# Tuning a minibinder against a ribonuclease H-like protein

The target is a ribonuclease H-like protein from Lactobacillaceae.

Target sequence: MATIHLYLASTNHQSTNITATTPAAWVVILRYADHQKALNDGGYGHTETSLALSALTTALATLKRHDLPVHIHTTTEQVAAVISEQRYLSWRQNNWDVPEADQPDLPQWQTLIPIIEEFPNLTITYHPVDDPVMTTATTTLTAVMTKL

Starting binder sequence: SSGLSAEEARRRFEELAREAAERYSPEFLEILEEILRRAEGGDEFFYLNASNGFEDLLAAKEAGELDEYLDIFFDDFEDLRDLFVELLRAA

Modelled complex:
């Protein structure tokens, strides 16, 4: 009956100055009962949205059980909006016709959406970067960036 | 300098493996050597993810909750972590 919580944060938040050499990383903190698991990855030149999609794809793939409630917490407003509003249902029904703003991320969405649909009780909430709920994720992200 | 080197992330992974060897079984040093051999030329994120994963598994083992942890999370998103889990379960 406990909920699996995912807290994801990524670099390049709201950034318009991303180049091929801009460092990029994401973290996900997974919590269930008293357990915590941390995942992270990175590279260069990735947007906030692309990082968030990678983080979710990786984190959901680590969950053995799909019957438990999953609650995603993200600082990436676009990802929260697409998932909470289930915008992808109309995308798929219309042969993946997505808004221009979503076109660059379409391959990652096409990977993620079937994974999301394996979880019958999945919810997502957007949080500002300074929300205390996100502190562990944003602190871990800062530490990841200093280690790299 | 723009950030952490693979060498620094590798050192942290080595420390975790040595800690496991001292506490549980010296066979963890063999896992360390194999992981380092496979990861030659790997990037910083490989070593960071390996050390984080081992830290999480060690914490669950220390708390006596390893089986509960493994019932929820896959421990095998990388082959090298499967070997580590097998040794922790045997210990």
């Amino acid at each position: 009956m406990a909920t699996i919580h995912l807290y994801l944060a990524s670099t390049n938040h709201q950034s318009t100055n991303i180049t091929a050499t801009t460092p990029a990383a994401w973290v996900v903190i997974l919590r269930y009962a008293d357990h915590q698991k941390a995942l992270n990855d990175g590279g260069y030149g990735h947007t906030e949205t692309s990082l968030a999609l990678s983080a979710l794809t990786t984190a959901l793939a680590t969950l053995k059980r799909h019957d438990l409630p999953v609650h995603i917490h993200t600082t990436t407003e676009q990802v929260a909006a697409v998932i909470s509003e289930q915008r992808y249902l109309s995308w798929r029904q219309n042969n993946w016709d997505v808004p221009e703003a979503d076109q660059p991320d379409l391959p990652q969405w096409q990977t993620l959406i079937p994974i999301i649909e394996e979880f019958p009780n999945l919810t997502i909430t957007y949080h500002p970067v300074d929300d205390p709920v996100m502190t562990t994720a944003t602190t871990t992200l800062t530490a990841v960036m200093t280690k790299l | 300098s723009s950030g952490l080197s693979a060498e620094e992330a590798r050192r942290r992974f080595e420390e975790l493996a040595r800690e496991a060897a001292e506490r549980y079984s010296p066979e963890f040093l063999e896992i360390l050597e194999e992981i380092l051999r496979r990861a030659e030329g790997g990037d910083e994120f490989f070593y960071l993810n390996a050390s984080n994963g081992f830290e999480d598994l060690l914490a669950a083992k220390e708390a006596g909750e390893l089986d509960e942890y493994l019932d929820i999370f896959f421990d095998d998103f990388e082959d090298l972590r499967d070997l580590f889990v097998e040794l922790l379960r045997a210990a």

All structures here, and all verdicts on whether a swap strengthens, weakens or preserves binding, are computed rather than measured.

## Trial 1: L4F, R12E and F77E

In the starting binder, loop residue L4 rests on target K147 and L148, with a backbone hydrogen bond to K147. R12, in helix 1, meets the same lysine, while loop residue F77 has no steady target contact. Together the swaps are predicted to be neutral, so the starting design remains the current lead. F4 keeps only the packing on target K147, and neither glutamate engages the target. Relief of charge repulsion may offset the lost contacts.

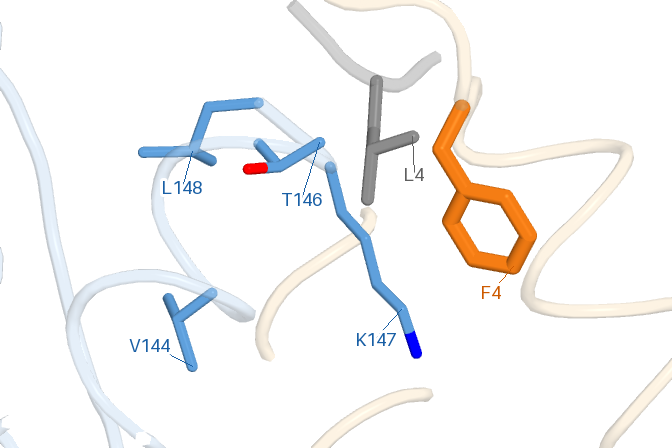
L4F near target V144, K147 and L148, with the old side chain gray, the new one orange and target residues blue. The close-ups each come from a single predicted structure, whose polar contacts are dashed; only those that persist from model to model count as bonds in the text.

## Trial 2: Y69Q and D71L

Both positions lie in binder helix 4, where Y69 leans on target H35 and D71 forms a salt bridge with target R65. The variant underperforms in silico and cannot be placed reliably on the target. Losing the ring, the charge or both could be responsible.

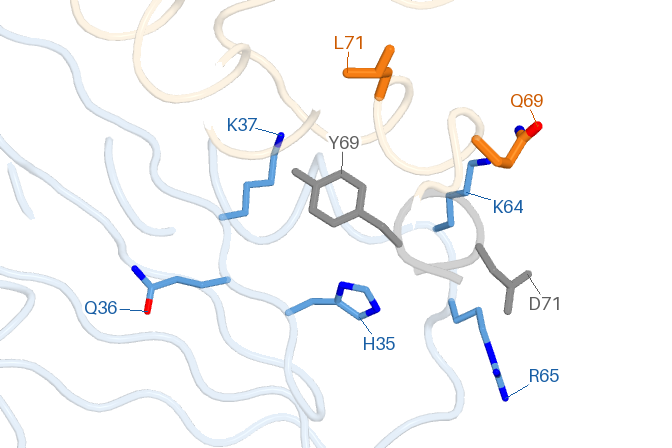
Y69Q and D71L laid onto the earlier pose, near target H35, K37 and R65.

## Trial 3: E44Q and F45M

In binder helix 3, E44 grazes target L148, and F45 covers target A25, D41, G42 and L148. The result is a poorer predicted binder with an uncertain pose. Flexible methionine may be a weak substitute for a flat ring lying over small residues, although its effect is not isolated.

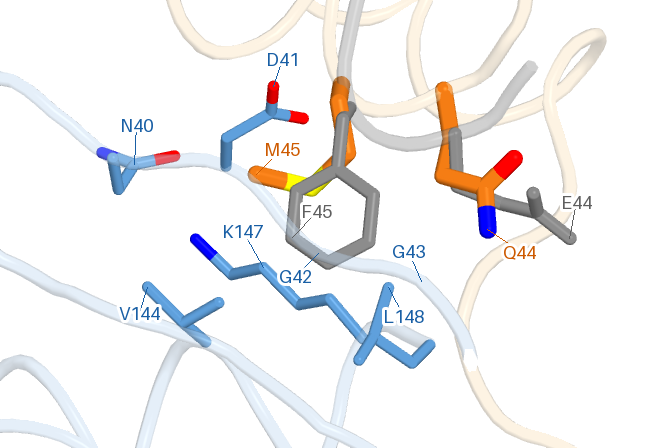
F45M and E44Q beside target D41, G42 and L148.

## Trial 4: R12F and F45S

These swaps replace the arginine beside target K147 and the ring over target A25 and G42. They are predicted to be deleterious, and no convincing complex emerges. Serine would leave most of the ring's space empty. With trial 3, this suggests that binder F45 is an anchor.

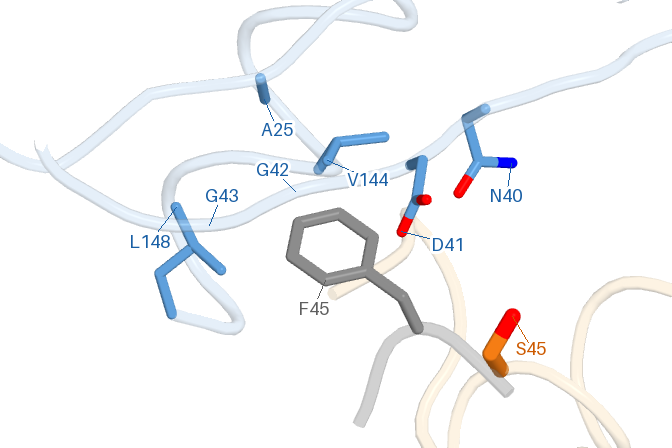
F45S among target A25, D41, G42 and L148.

## Trial 5: S5K, R12E and Y69T

Binder loop residue S5 has no regular target partner, whereas R12 touches target K147 and Y69 touches target H35. This combination underperforms the current lead in silico, leaving its binding mode unresolved. Since R12E is tolerated in trial 1, suspicion falls on losing the tyrosine ring, though S5K may contribute.

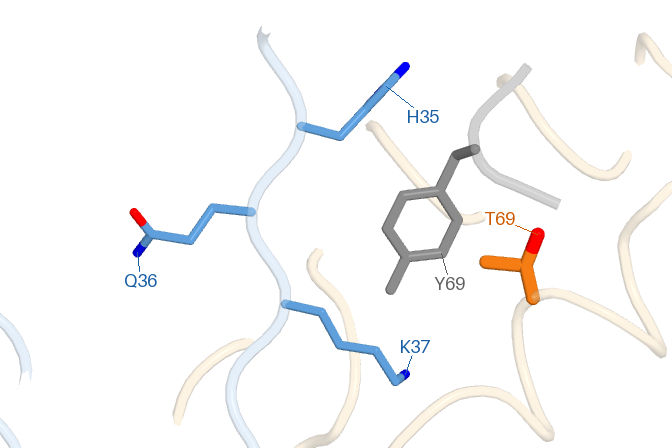
Y69T superimposed on the earlier pose, beside target H35, Q36 and K37.

## Trial 6: S5W and F73V

While binder S5 lacks a lasting contact, loop residue F73 nestles against target L30, K37 and L63. Predicted binding is essentially unchanged, and the swaps are not kept. V73 reaches only target L30, and W5 now meets target K147. The tryptophan may compensate for the smaller valine, so the ring is not necessarily dispensable.

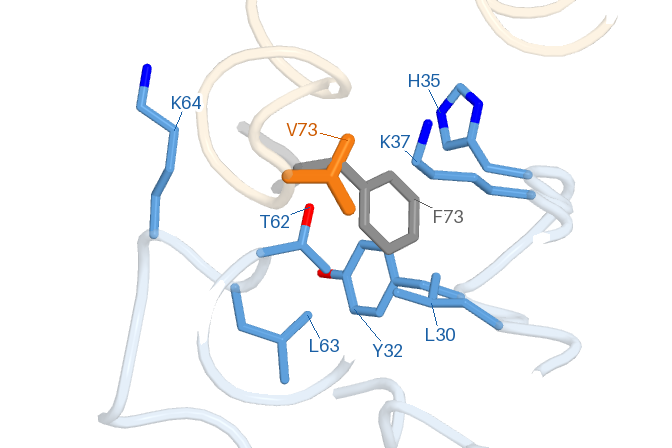
F73V with target L30, K37 and L63.

## Trial 7: S2V and D56L

Near the binder's N-terminus, S2 brushes target L148. D56, in helix 3, lies against target K37 and hydrogen-bonds to the backbone of target A38. The pair makes a poorer predicted binder, with no dependable pose. Leucine's side chain cannot accept that hydrogen bond, but the bond also vanishes in neutral trial 6, so its loss is at most a partial explanation.

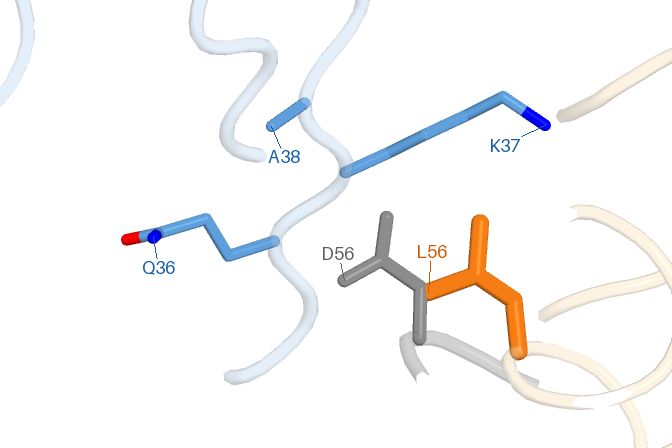
D56L next to target Q36, K37 and A38.

## Trial 8: D71Y and I72Y

Binder D71 pairs with target R65. Its helix 4 neighbor I72 presses on target Y32 and shares a backbone hydrogen bond with target K64. The double swap is predicted to be deleterious, and the docking becomes uncertain. Two bulky rings may crowd a place where the backbones approach closely.

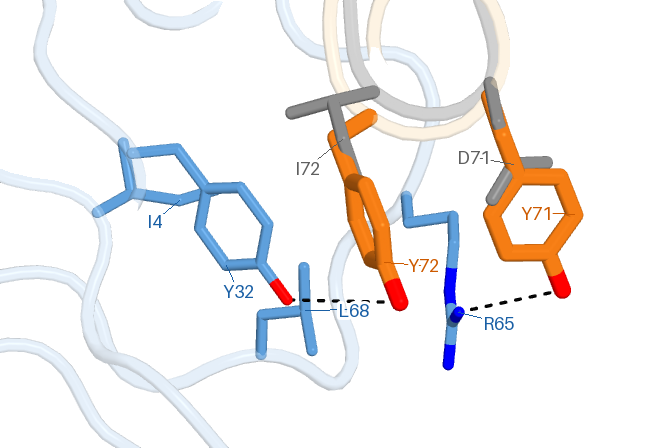
I72Y and D71Y near target I4, Y32, R65 and L68.

## Trial 9: D71V and F74I

The binder's partner for target R65 now changes along with loop residue F74, which lies across target T62, L63 and K64 and bonds to T62 backbone to backbone. In silico, the variant underperforms and finds no well-defined pose. Branched isoleucine may fit this surface less well than a flat ring, but D71V could also be responsible.

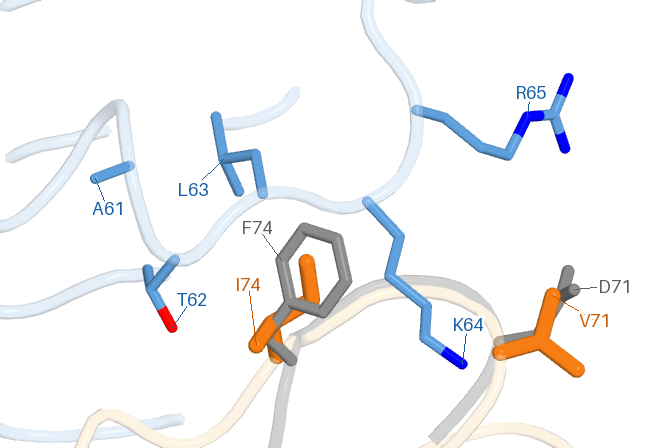
F74I and D71V beside target T62, L63, K64 and R65.

## Trial 10: L4F and I72L

Binder L4 contacts target K147 and L148, and I72 contacts target Y32 and K64. The swaps are predicted to be neutral, leaving the starting design as the current lead. F4 rests on target L148, while L72 preserves the isoleucine's contacts and adds target H35, suggesting that a similarly sized aliphatic group fits. The salt bridge from binder D71 disappears, so it may not be essential.

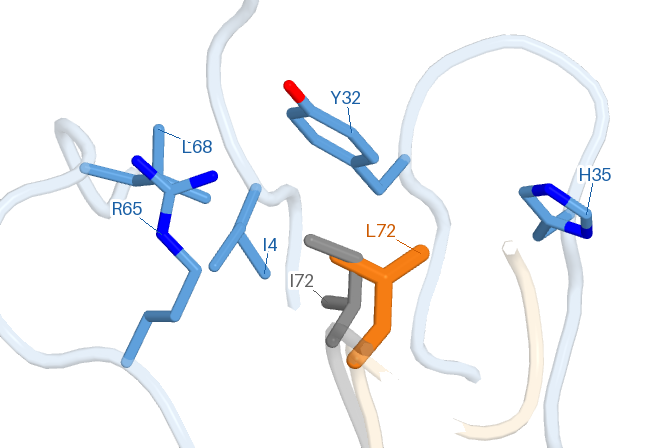
I72L among target Y32, H35 and R65.

## Trial 11: L48I and A63R

In binder helix 3, L48 sits against target N40 and V144, while A63 has no stable target contact. This variant outperforms the starting design in silico and becomes the current lead. I48 retains only target N40, but R63 hydrogen-bonds to target H35 and the backbone of target D34. Arginine's reach and positive charge plausibly suit this acidic loop, although neither swap is tested alone.

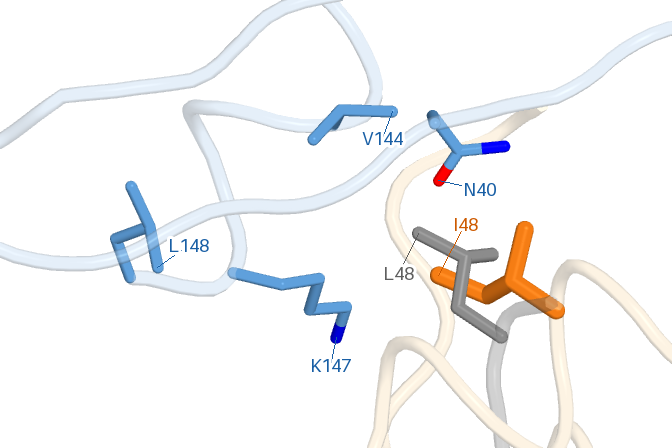
L48I near target N40, V144 and L148.

## Trial 12: R63H and R81A

The newly installed R63 engages target D34 and H35, whereas R81, in binder helix 5, makes no consistent contact. Predicted binding holds about level, and the current lead stays. Neither replacement engages the target, which cautions against crediting the previous gain entirely to arginine's hydrogen bonds.

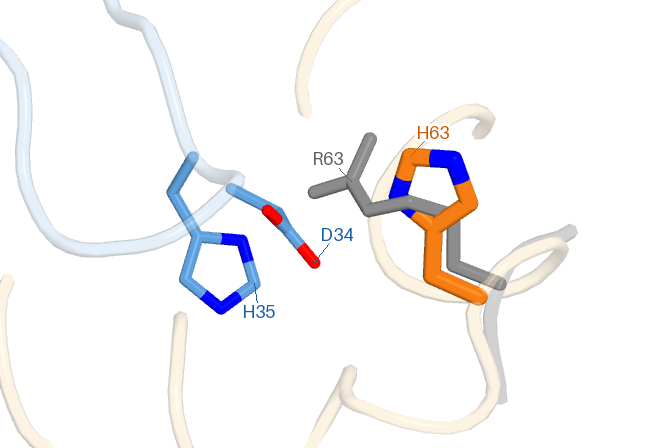
R63H beside target D34 and H35.

## Trial 13: G3Y, E44D and R63H

Binder G3, in the opening loop, skims target A143, E44 skims target K147, and R63 bonds to target D34 and H35. The outcome is a poorer predicted binder whose placement is unclear. Because R63H is tolerated in trial 12, the other swaps are likelier causes, perhaps through tyrosine crowding the loop.

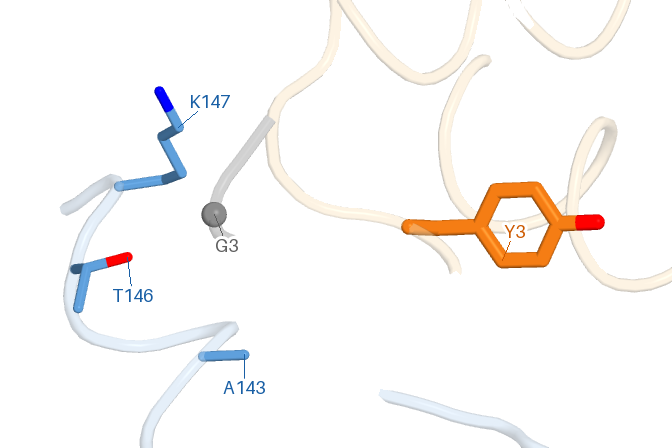
G3Y overlaid on the earlier pose, near target A143, T146 and K147.

## Trial 14: I72Y

This single swap replaces the isoleucine lying against target Y32. It is predicted to be strongly deleterious, and no trustworthy pose remains. Given the tolerance for leucine, tyrosine is probably too large or too polar for this site. It could by itself account for trial 8.

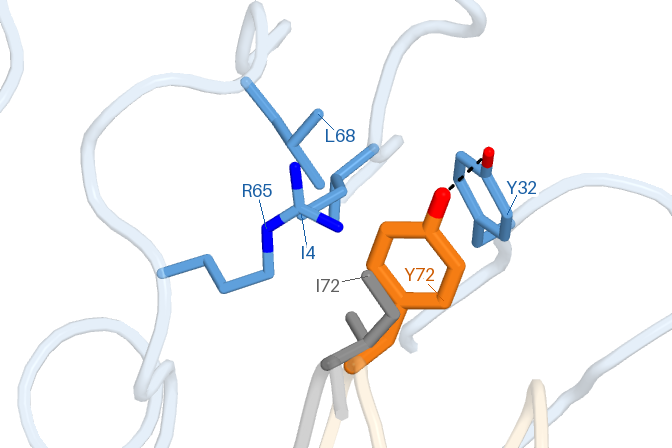
I72Y with target I4, Y32, R65 and L68.

## Trial 15: N52F

N52, in binder helix 3, touches only target A38. The swap yields a better predicted binder, which becomes the current lead. F52 spreads across target A38, L39, N40, T140 and V144, and binder I48 regains target V144. The ring appears to fill space between a target strand and helix that asparagine leaves open.

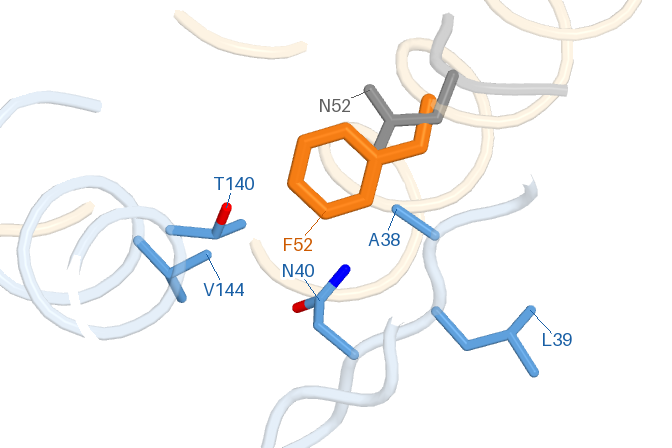
N52F among target A38, L39, N40, T140 and V144.

## Trial 16: E55R and L87A

Neither E55 in binder helix 3 nor L87 in helix 5 has a steady target partner. The swaps are predicted to be beneficial, and both are carried forward. R55 only grazes target Q36 and A38, and A87 stays out of the interface, so the contacts do not explain the gain.

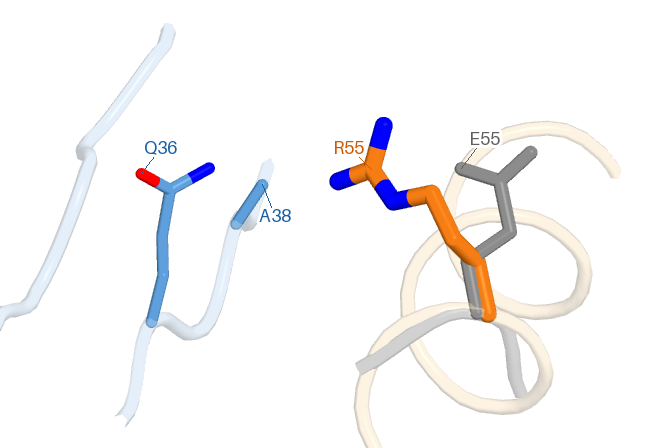
E55R near target Q36 and A38.

## Trial 17: E34R, E44P and G53A

Binder E34 lies in helix 2, and E44 and G53 in helix 3, all without persistent target contacts in the current lead. The variant outperforms that design in silico and replaces it. No new contacts appear. Proline near the start of helix 3 and alanine within it might stabilize the helix, but individual contributions are unknown.

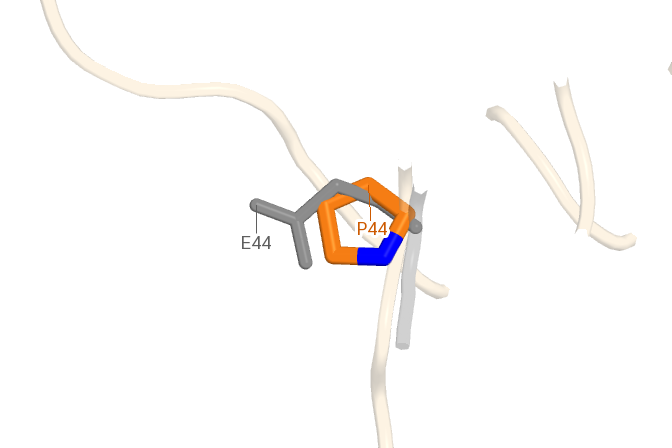
E44P, with no target residue close enough to be drawn.

## Trial 18: E15A and D76P

E15, in binder helix 1, does not engage the target, and loop residue D76 lightly touches target K37 and L39. The pair is predicted to be neutral and is not adopted. P76 makes the same glancing contacts, suggesting that little depends on the aspartate's charge.

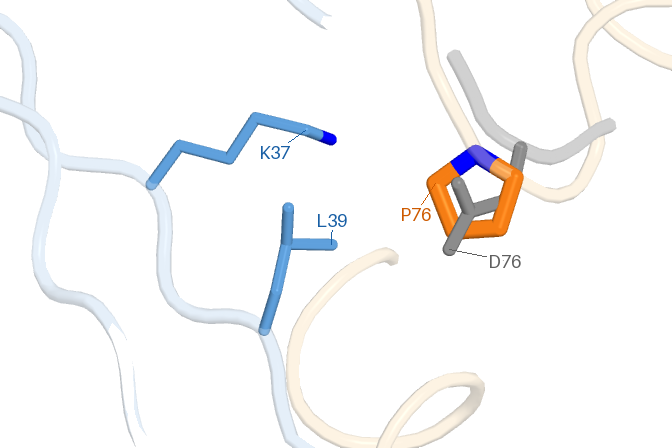
D76P beside target K37 and L39.

## Trial 19: F52A

In the current lead, F52 covers target A38, L39, N40 and T140. Trimming it gives a far poorer predicted binder, and the swap is discarded. A52 scarcely reaches target A38, and binder I48 loses target V144. This mirrors trial 15 and supports the idea that the ring both fills space and steadies neighboring contacts.

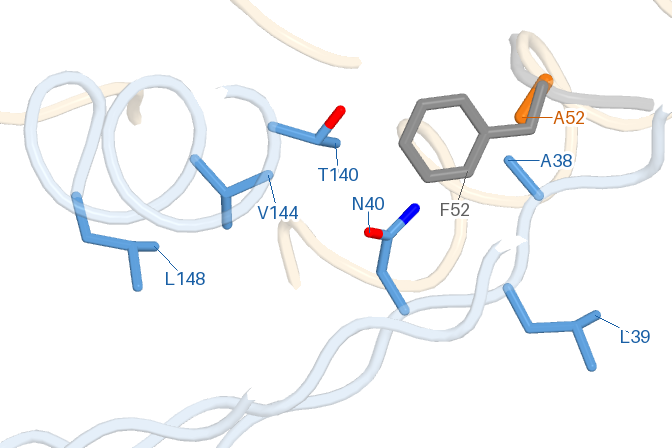
F52A with target A38, L39, N40, T140 and V144.

## The final design and what the target favors

The best design comes from trial 17 and carries E34R, E44P, L48I, N52F, G53A, E55R, A63R and L87A. It is a far better predicted binder than the start, with a confidently modelled interface.

Final binder sequence: SSGLSAEEARRRFEELAREAAERYSPEFLEILERILRRAEGGDPFFYINASFAFRDLLAAKERGELDEYLDIFFDDFEDLRDLFVEALRAA

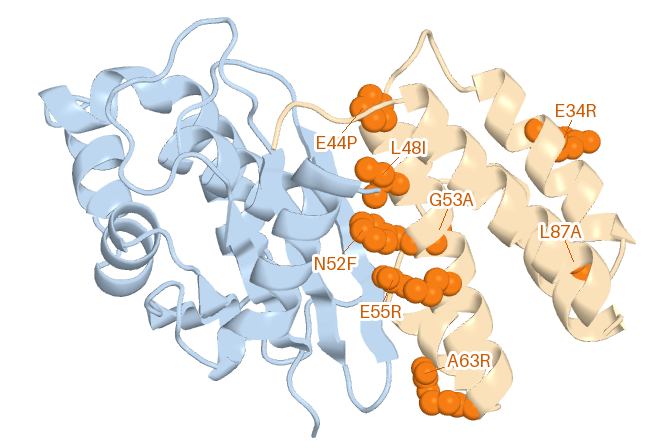
The final complex, with the target pale blue, the binder pale orange and side chains that differ from the start as orange spheres.

The predictions favor a binder helix that lays large hydrophobic groups along the target strand from A38 to G42. The clearest case is phenylalanine at binder position 52, with less direct support for a ring at 45. Between them, I48 adds aliphatic packing, while polar N49 and D56 hydrogen-bond to the strand's backbone.

At the second patch, around target Y32, H35 and T62 to R65, the predictions favor isoleucine or leucine at binder position 72. Evidence from combined swaps also supports retaining binder Y69, D71 and F74, while positions 63 and 73 look more forgiving. The changes most clearly disfavored are alanine at 52 and tyrosine at 72, followed by combinations that remove the rings at 45, 69 or 74 or the aspartates at 56 or 71.